Q: The target is an Immunity 22 family protein from Streptococcus, and the binder is a 70-residue minibinder.
Target sequence: METENTVSIWVGNFASREELDTYIDLRYDDDGEIVSSKFYDAFQIDIDDIDEYLIEKEYLDSRFLNVYDHLIGASYADVVMDNLKKIEDDLAIPESNAIILLYNYKYCGQVKEQPNIKFIATVNYR
Starting binder: SEERERLEFLLEILEDREAHSPEVYEELAREAEEAGDYGRSMEMLEEGRQRFEKRQAEKRAEIEAELAAL

Backbone model:
Amino acid sequence: METENTVSIWVGNFASREELDTYIDLRYDDDGEIVSSKFYDAFQIDIDDIDEYLIEKEYLDSRFLNVYDHLIGASYADVVMDNLKKIEDDLAIPESNAIILLYNYKYCGQVKEQPNIKFIATVNYR
Amino acid sequence: SEERERLEFLLEILEDREAHSPEVYEELAREAEEAGDYGRSMEMLEEGRQRFEKRQAEKRAEIEAELAAL
Repeated sequence: METENTVSIWVGNFASREELDTYIDLRYDDDGEIVSSKFYDAFQIDIDDIDEYLIEKEYLDSRFLNVYDHLIGASYADVVMDNLKKIEDDLAIPESNAIILLYNYKYCGQVKEQPNIKFIATVNYR
Repeated sequence: SEERERLEFLLEILEDREAHSPEVYEELAREAEEAGDYGRSMEMLEEGRQRFEKRQAEKRAEIEAELAAL
């Protein structure tokens, strides 16, 4: 649900940047209506709660890195890393070649994992 | 309009992120020095900074184009 000052974090494995983009990008149909993608369907995310300009995603050219290495390029990386470290003992965070960040969104869905992508946590970024 | 207000709010968010960015990278560099992995961490920091800056520039350009079209 839309929640200011929070960021929801996923890490995943994709064969290319294009596969990541196709997986998550929001598009508009011929009638001007926003169209969901596999990411939002898989995690049962209401796309009315999402602003496309508040999505951050990155594909690291098939390098498999820990989540903190991915977060270096994120907005508010210092605060997000600190807050993630406070709860990381309760998390199992796989190495990955991609990250997805949804700012001002708190993920409360029951689906935590798909074959190629895992929800890690929601933390404050401000 | 409501769309103009949304786009202007998003520009304020981008400006806030950009103003915060120097502090982020100074803090991460300090932590890498304390951990003794300064060389690798500095390479990762530079790559991360460049990716952040590229994303910010692309988003700003898209938002400004949408504003101009209103």
What is this target, and where does the binder sit?

A: Immunity proteins generally protect bacteria from toxins, and the sequence shown may be one domain of this one. The site combines a loop around Asp51 to Leu54, a strand carrying Glu56 and Glu58, and helical segments from Asp69 to Asp82, with Tyr103, Tyr125 and Arg126 at one edge. It is rich in acids and tyrosines, with greasy spots at Leu54, Ile72 and Met81. The binder lays two helices across it. Structures and binding effects alike are computed by models, not measured in a laboratory.

Q: Start with His20Asn. What does His20 do?

A: His20, on the binder's first helix, packs against the target's Tyr76 and hydrogen-bonds to its Asp78. The variant is a far poorer predicted binder, so His20 stays. Its pose is too uncertain to read contacts from. Asn is polar too, but smaller and without an aromatic ring, which may cost it the packing on Tyr76.

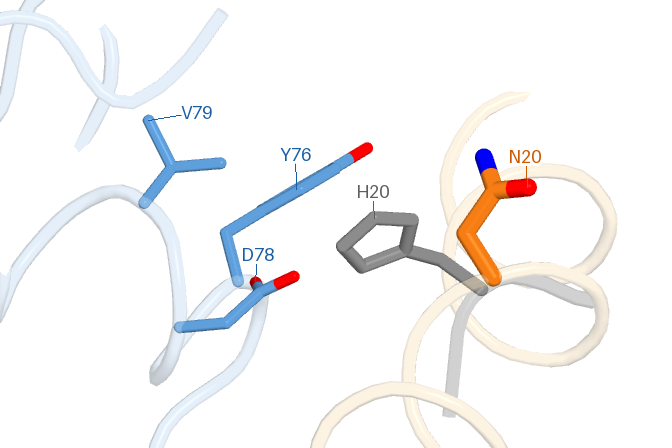
Close-up of His20Asn laid onto the earlier design's pose, with the old side chain gray, the new one orange and the target's Tyr76, Asp78 and Val79 blue. These views use one predicted model apiece and draw its polar contacts as dashes; the text counts only contacts that most of the models share.

Q: Next is Glu62Asp, on the second helix. What changes?

A: Glu62 rests against the target's Tyr53. Asp keeps the negative charge but is one carbon shorter. This variant is a poorer predicted binder, and the current lead is unchanged. The model gives no trustworthy pose, but the shorter reach may weaken the contact with Tyr53.

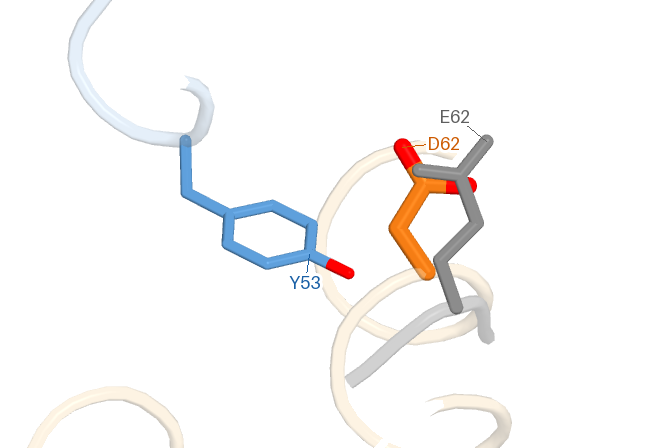
Close-up of Glu62Asp laid onto the earlier design's pose, with the target's Tyr53 in blue.

Q: What about Ser21Tyr, on the first helix?

A: Ser21 makes no steady contact with the target, so this swap puts a large aromatic side chain where little was happening. The result is a far better predicted binder, and Tyr21 is carried forward. Tyr21 hydrogen-bonds to the backbone of the target's Ile72, and the binder's Leu28 now packs on Ile72 too. In exchange, Asp16 loses its salt bridge with Arg126, and Tyr25 its hydrogen bond to Ile72's backbone. The likely gain is reach: Tyr can get to a surface that Ser cannot.

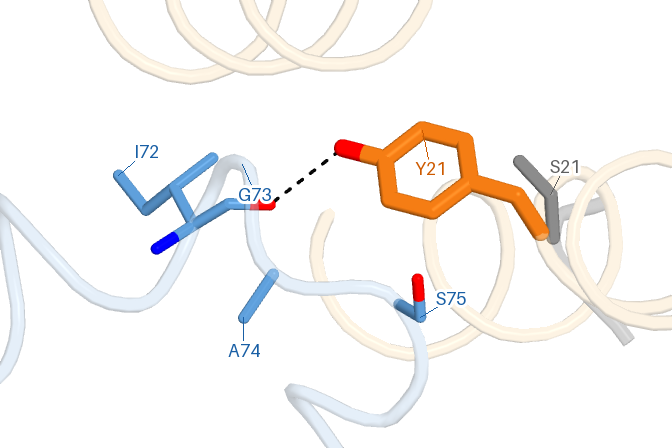
Close-up of Ser21Tyr, with the target's Ile72, Gly73, Ala74 and Ser75 in blue.

Q: With Tyr21 in place, try Glu62Gly.

A: Glu62 still packs on the target's Tyr53, and Gly has no side chain to replace it. Predicted binding is far poorer, so Glu62 remains. Position 62 now has no steady contact, the pose shifts, and Ile13 and His20 lose their packing on Leu54 and Tyr76. Gly also tends to loosen helices, which may add to the damage.

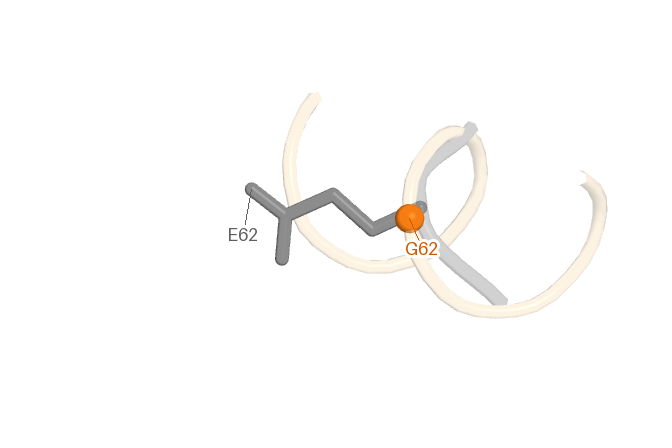
Close-up of Glu62Gly with the old binder laid onto the new pose; no target residue is close enough to be drawn.

Q: And Ile63Leu, right beside it?

A: Ile63 also packs on the target's Tyr53. Leu is equally greasy and the same size, only branched differently. Even so, this is a far poorer predicted binder, and Ile63 is kept. With no reliable pose, the contacts cannot explain the drop; a sensitivity to side-chain shape is possible.

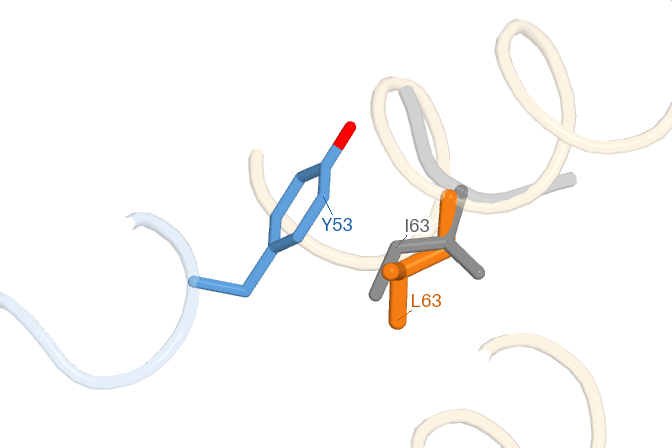
Close-up of Ile63Leu laid onto the earlier design's pose, with the target's Tyr53 in blue.

Q: Glu62Arg reverses the charge at 62. How does it do?

A: It replaces the acid packed on Tyr53 with a longer, positive side chain. The variant ranks as a far poorer predicted binder, and the current lead stands. Again the pose is unreliable. Arg has ample length, so short reach cannot be the problem here; the change of charge or the extra bulk may be.

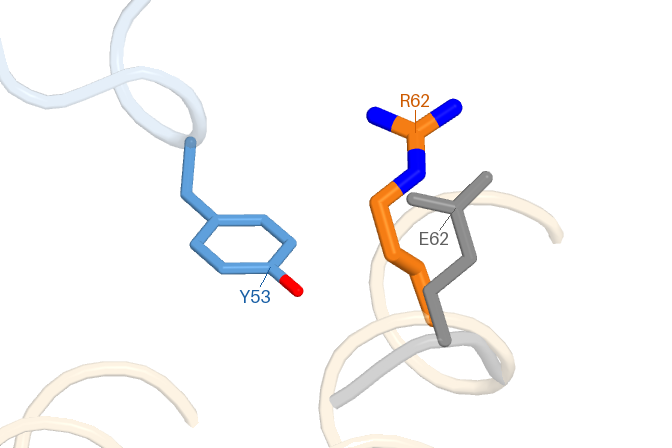
Close-up of Glu62Arg laid onto the earlier design's pose, with the target's Tyr53 in blue.

Q: Now Arg55His, also on the second helix.

A: Arg55 is a busy residue: it forms salt bridges with the target's Glu56 and Glu58, packs on Glu56 and hydrogen-bonds to the backbone of Gly73. With His there, the design is a far poorer predicted binder, so Arg55 stays. The binder takes a different pose, in which His55 hydrogen-bonds to Ile72's backbone and packs on Ala77 and Asp78. His is shorter and usually carries less positive charge, so it is probably a weak partner for two glutamates.

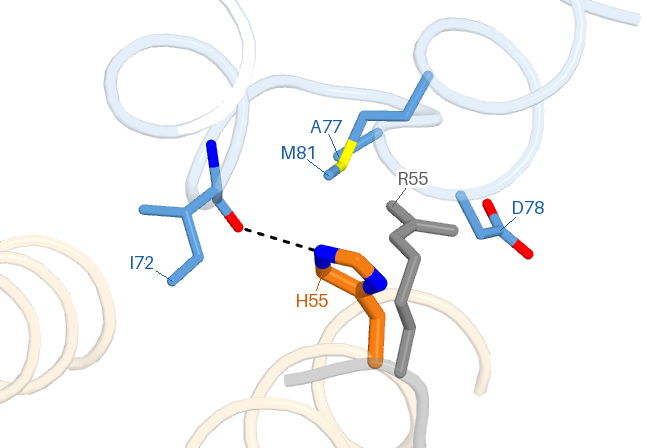
Close-up of Arg55His with the old binder laid onto the new pose and the target's Ile72, Ala77, Asp78 and Met81 in blue.

Q: Tyr21Phe removes just one hydroxyl. Does that matter?

A: In the current lead, Tyr21 hydrogen-bonds to the backbone of the target's Ile72. Phe keeps the ring but cannot make that bond. It makes a far poorer predicted binder, and Tyr21 is retained. Phe21 only grazes Ile72, Gly73 and Ala74, and Ile13 loses its packing on Leu54. The hydroxyl, not just the ring, seems to matter here.

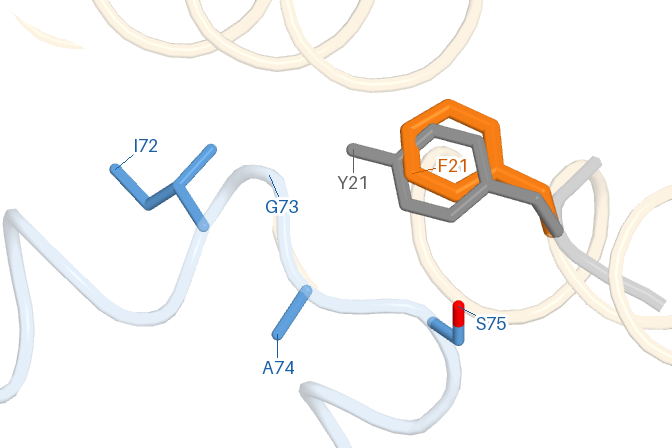
Close-up of Tyr21Phe, with the target's Ile72, Gly73, Ala74 and Ser75 in blue.

Q: Leu10Phe, near the start of the first helix?

A: Leu10 packs on the target's Asp51, Tyr53 and Leu54. Swapping in the larger, aromatic Phe leaves predicted binding about the same, so the current lead keeps Leu10. Phe10 packs on the same three residues, which fits the lack of change.

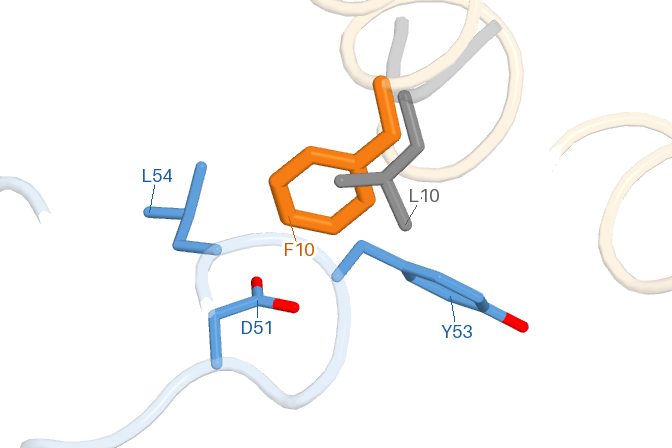
Close-up of Leu10Phe, with the target's Asp51, Tyr53 and Leu54 in blue.

Q: Then Asp16Glu, which keeps the charge.

A: Asp16 hydrogen-bonds to the target's Tyr76 in the current lead. Glu carries the same charge on a side chain one carbon longer. It is nonetheless a far poorer predicted binder, and Asp16 is kept. The pose is different, and Glu16 finds no steady partner. Length seems to matter here, since the charge is unchanged.

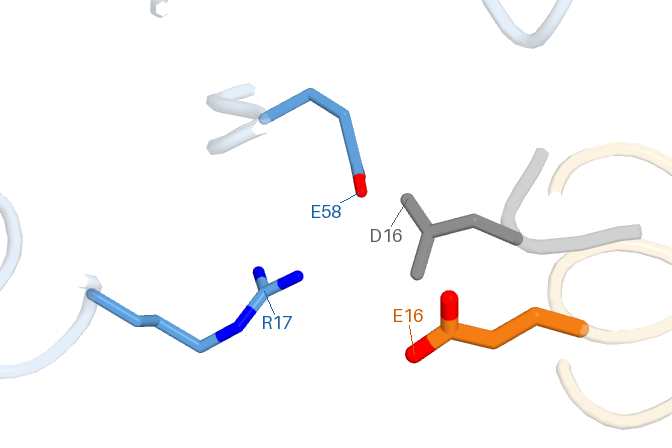
Close-up of Asp16Glu with the old binder laid onto the new pose and the target's Arg17 and Glu58 in blue.

Q: Back to position 55, with Arg55Glu.

A: This puts a negative charge where Arg55 bridges Glu56 and Glu58 and bonds to Gly73's backbone. Predicted binding is again far poorer, and Arg55 stays. The binder settles in another pose, with Glu55 only brushing Ala74, Ala77 and Asp78. Like charges repel, so an acid is probably unwelcome beside the two glutamates.

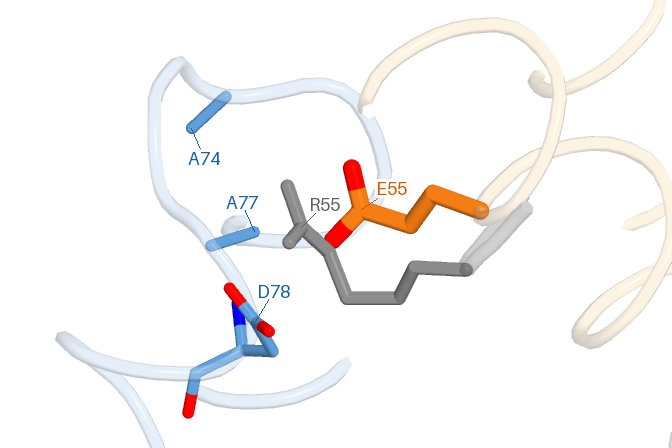
Close-up of Arg55Glu with the old binder laid onto the new pose and the target's Ala74, Ala77 and Asp78 in blue.

Q: Lys59Arg trades one positive residue for another. What happens?

A: Lys59, on the second helix, hydrogen-bonds to the backbone of the target's Tyr53 and Ile55. The Arg variant is a far poorer predicted binder, leaving the current lead as it was. The pose differs, and Arg59 packs on Ile72 instead. Since the charge is the same, Arg's larger, differently shaped end may be what fails to fit.

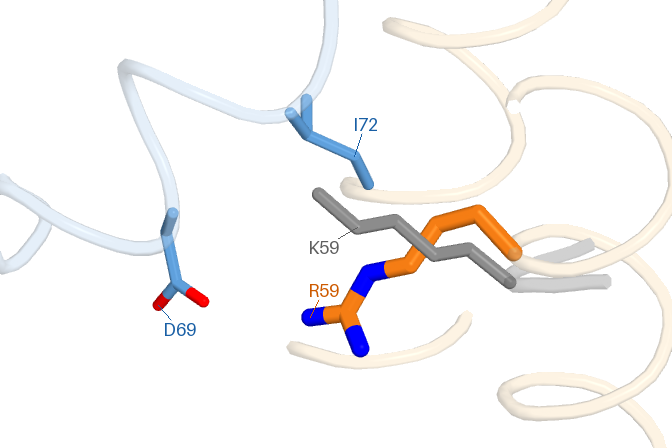
Close-up of Lys59Arg with the old binder laid onto the new pose and the target's Asp69 and Ile72 in blue.

Q: Arg17Gln, on the first helix?

A: Arg17 forms a salt bridge with the target's Glu56 and packs on Ser75 and Tyr76. Gln is polar but uncharged. The swap gives a better predicted binder, and Gln17 joins Tyr21 in the current lead. The packing on Ser75 and Tyr76 survives while the salt bridge goes. The contacts don't explain the gain, though Arg55 still pairs with Glu56, so the lost charge may have been partly redundant.

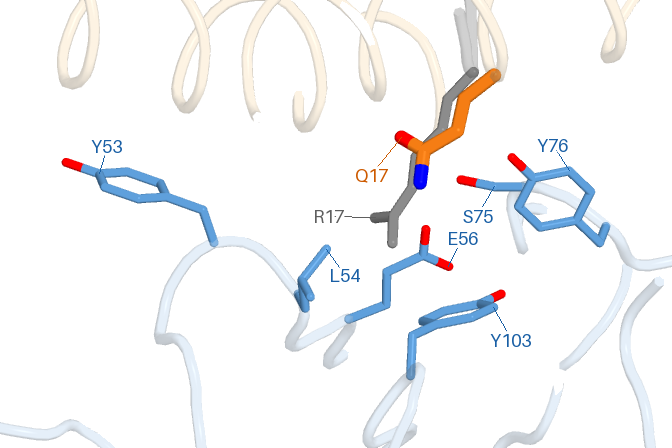
Close-up of Arg17Gln, with the target's Tyr53, Leu54, Glu56, Ser75, Tyr76 and Tyr103 in blue.

Q: How about Leu28Ser?

A: Leu28, on the first helix, packs on the target's Ile72 and Met81. Ser makes a poorer predicted binder, so Leu28 stays. Ser28 has no steady contact. It is small and polar, a likely mismatch for two greasy neighbors.

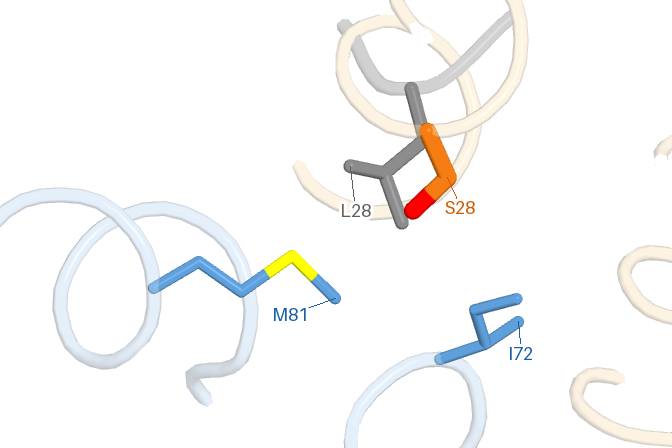
Close-up of Leu28Ser, with the target's Ile72 and Met81 in blue.

Q: And Ile13Phe?

A: Ile13, on the first helix, packs on the target's Leu54. With Phe the design becomes a better predicted binder, and Phe13 is carried forward with Tyr21 and Gln17. Phe13 still packs on Leu54 and now also on Tyr103 and Tyr125, while Gln17 gains hydrogen bonds to Glu56 and Ser75. A bigger aromatic side chain probably suits this tyrosine-lined edge.

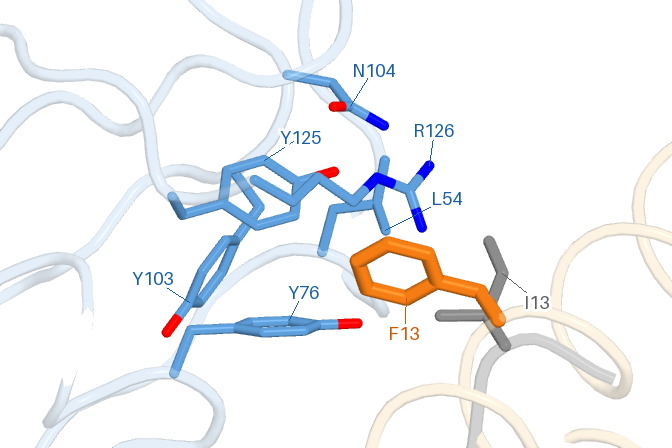
Close-up of Ile13Phe, with the target's Leu54, Tyr76, Tyr103, Asn104, Tyr125 and Arg126 in blue.

Q: Met44Ala, on the second helix?

A: Met44 packs on the target's Asp69 and Ile72, and Ala trims most of that side chain away. Predicted binding is about the same, and the current lead keeps Met44. Ala44 only skims Ile72, while the binder's Glu31 no longer sits near the like-charged Asp82. Met44's packing seems to add little.

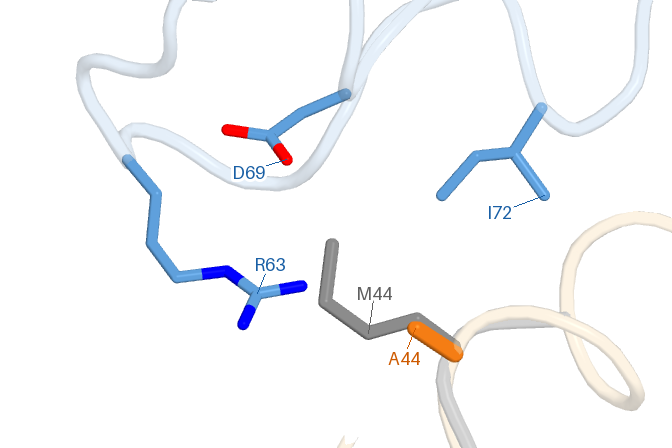
Close-up of Met44Ala, with the target's Arg63, Asp69 and Ile72 in blue.

Q: Which design is the best overall?

A: The starting binder with Ile13Phe/Arg17Gln/Ser21Tyr, a far better predicted binder than the start. In its modelled interface, Asp16 again has its salt bridge with Arg126 as well as its bond to Tyr76.
Final binder: SEERERLEFLLEFLEDQEAHYPEVYEELAREAEEAGDYGRSMEMLEEGRQRFEKRQAEKRAEIEAELAAL

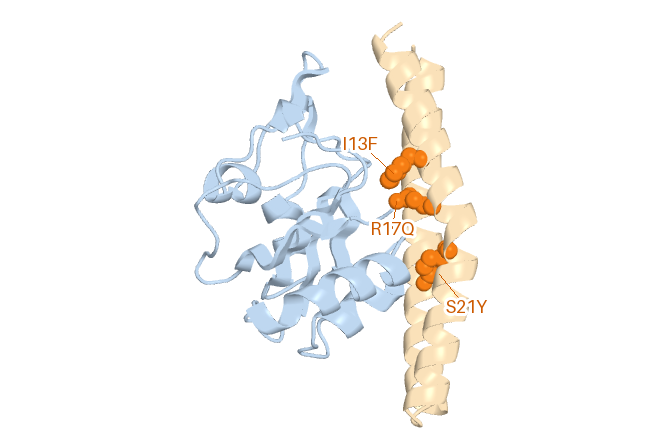
The whole final complex, with the target pale blue, the binder pale orange and the side chains that differ from the start shown as orange spheres.

Q: So what does this target want from a binder?

A: On the first helix, the predictions favor a Tyr at 21, whose hydroxyl reaches Ile72's backbone, and a large aromatic at 13 against Leu54, Tyr103 and Tyr125. They favor neutral Gln over Arg at 17, for reasons that remain unclear. Asp16 and His20 are best left alone, and 28 should stay greasy to cover Ile72 and Met81.

On the second helix, they favor Arg at 55 to face Glu56 and Glu58, Lys at 59 for the backbone of Tyr53 and Ile55, and Glu62 with Ile63 against Tyr53. Close relatives fail at 59, 62 and 63, so similar chemistry is no guarantee. Positions 10 and 44 look more forgiving, at least toward Phe and Ala.

What to avoid is an acid facing the glutamates, a small polar residue over the greasy patch, or a Gly at 62. Whether any of these designs binds in reality is still unknown.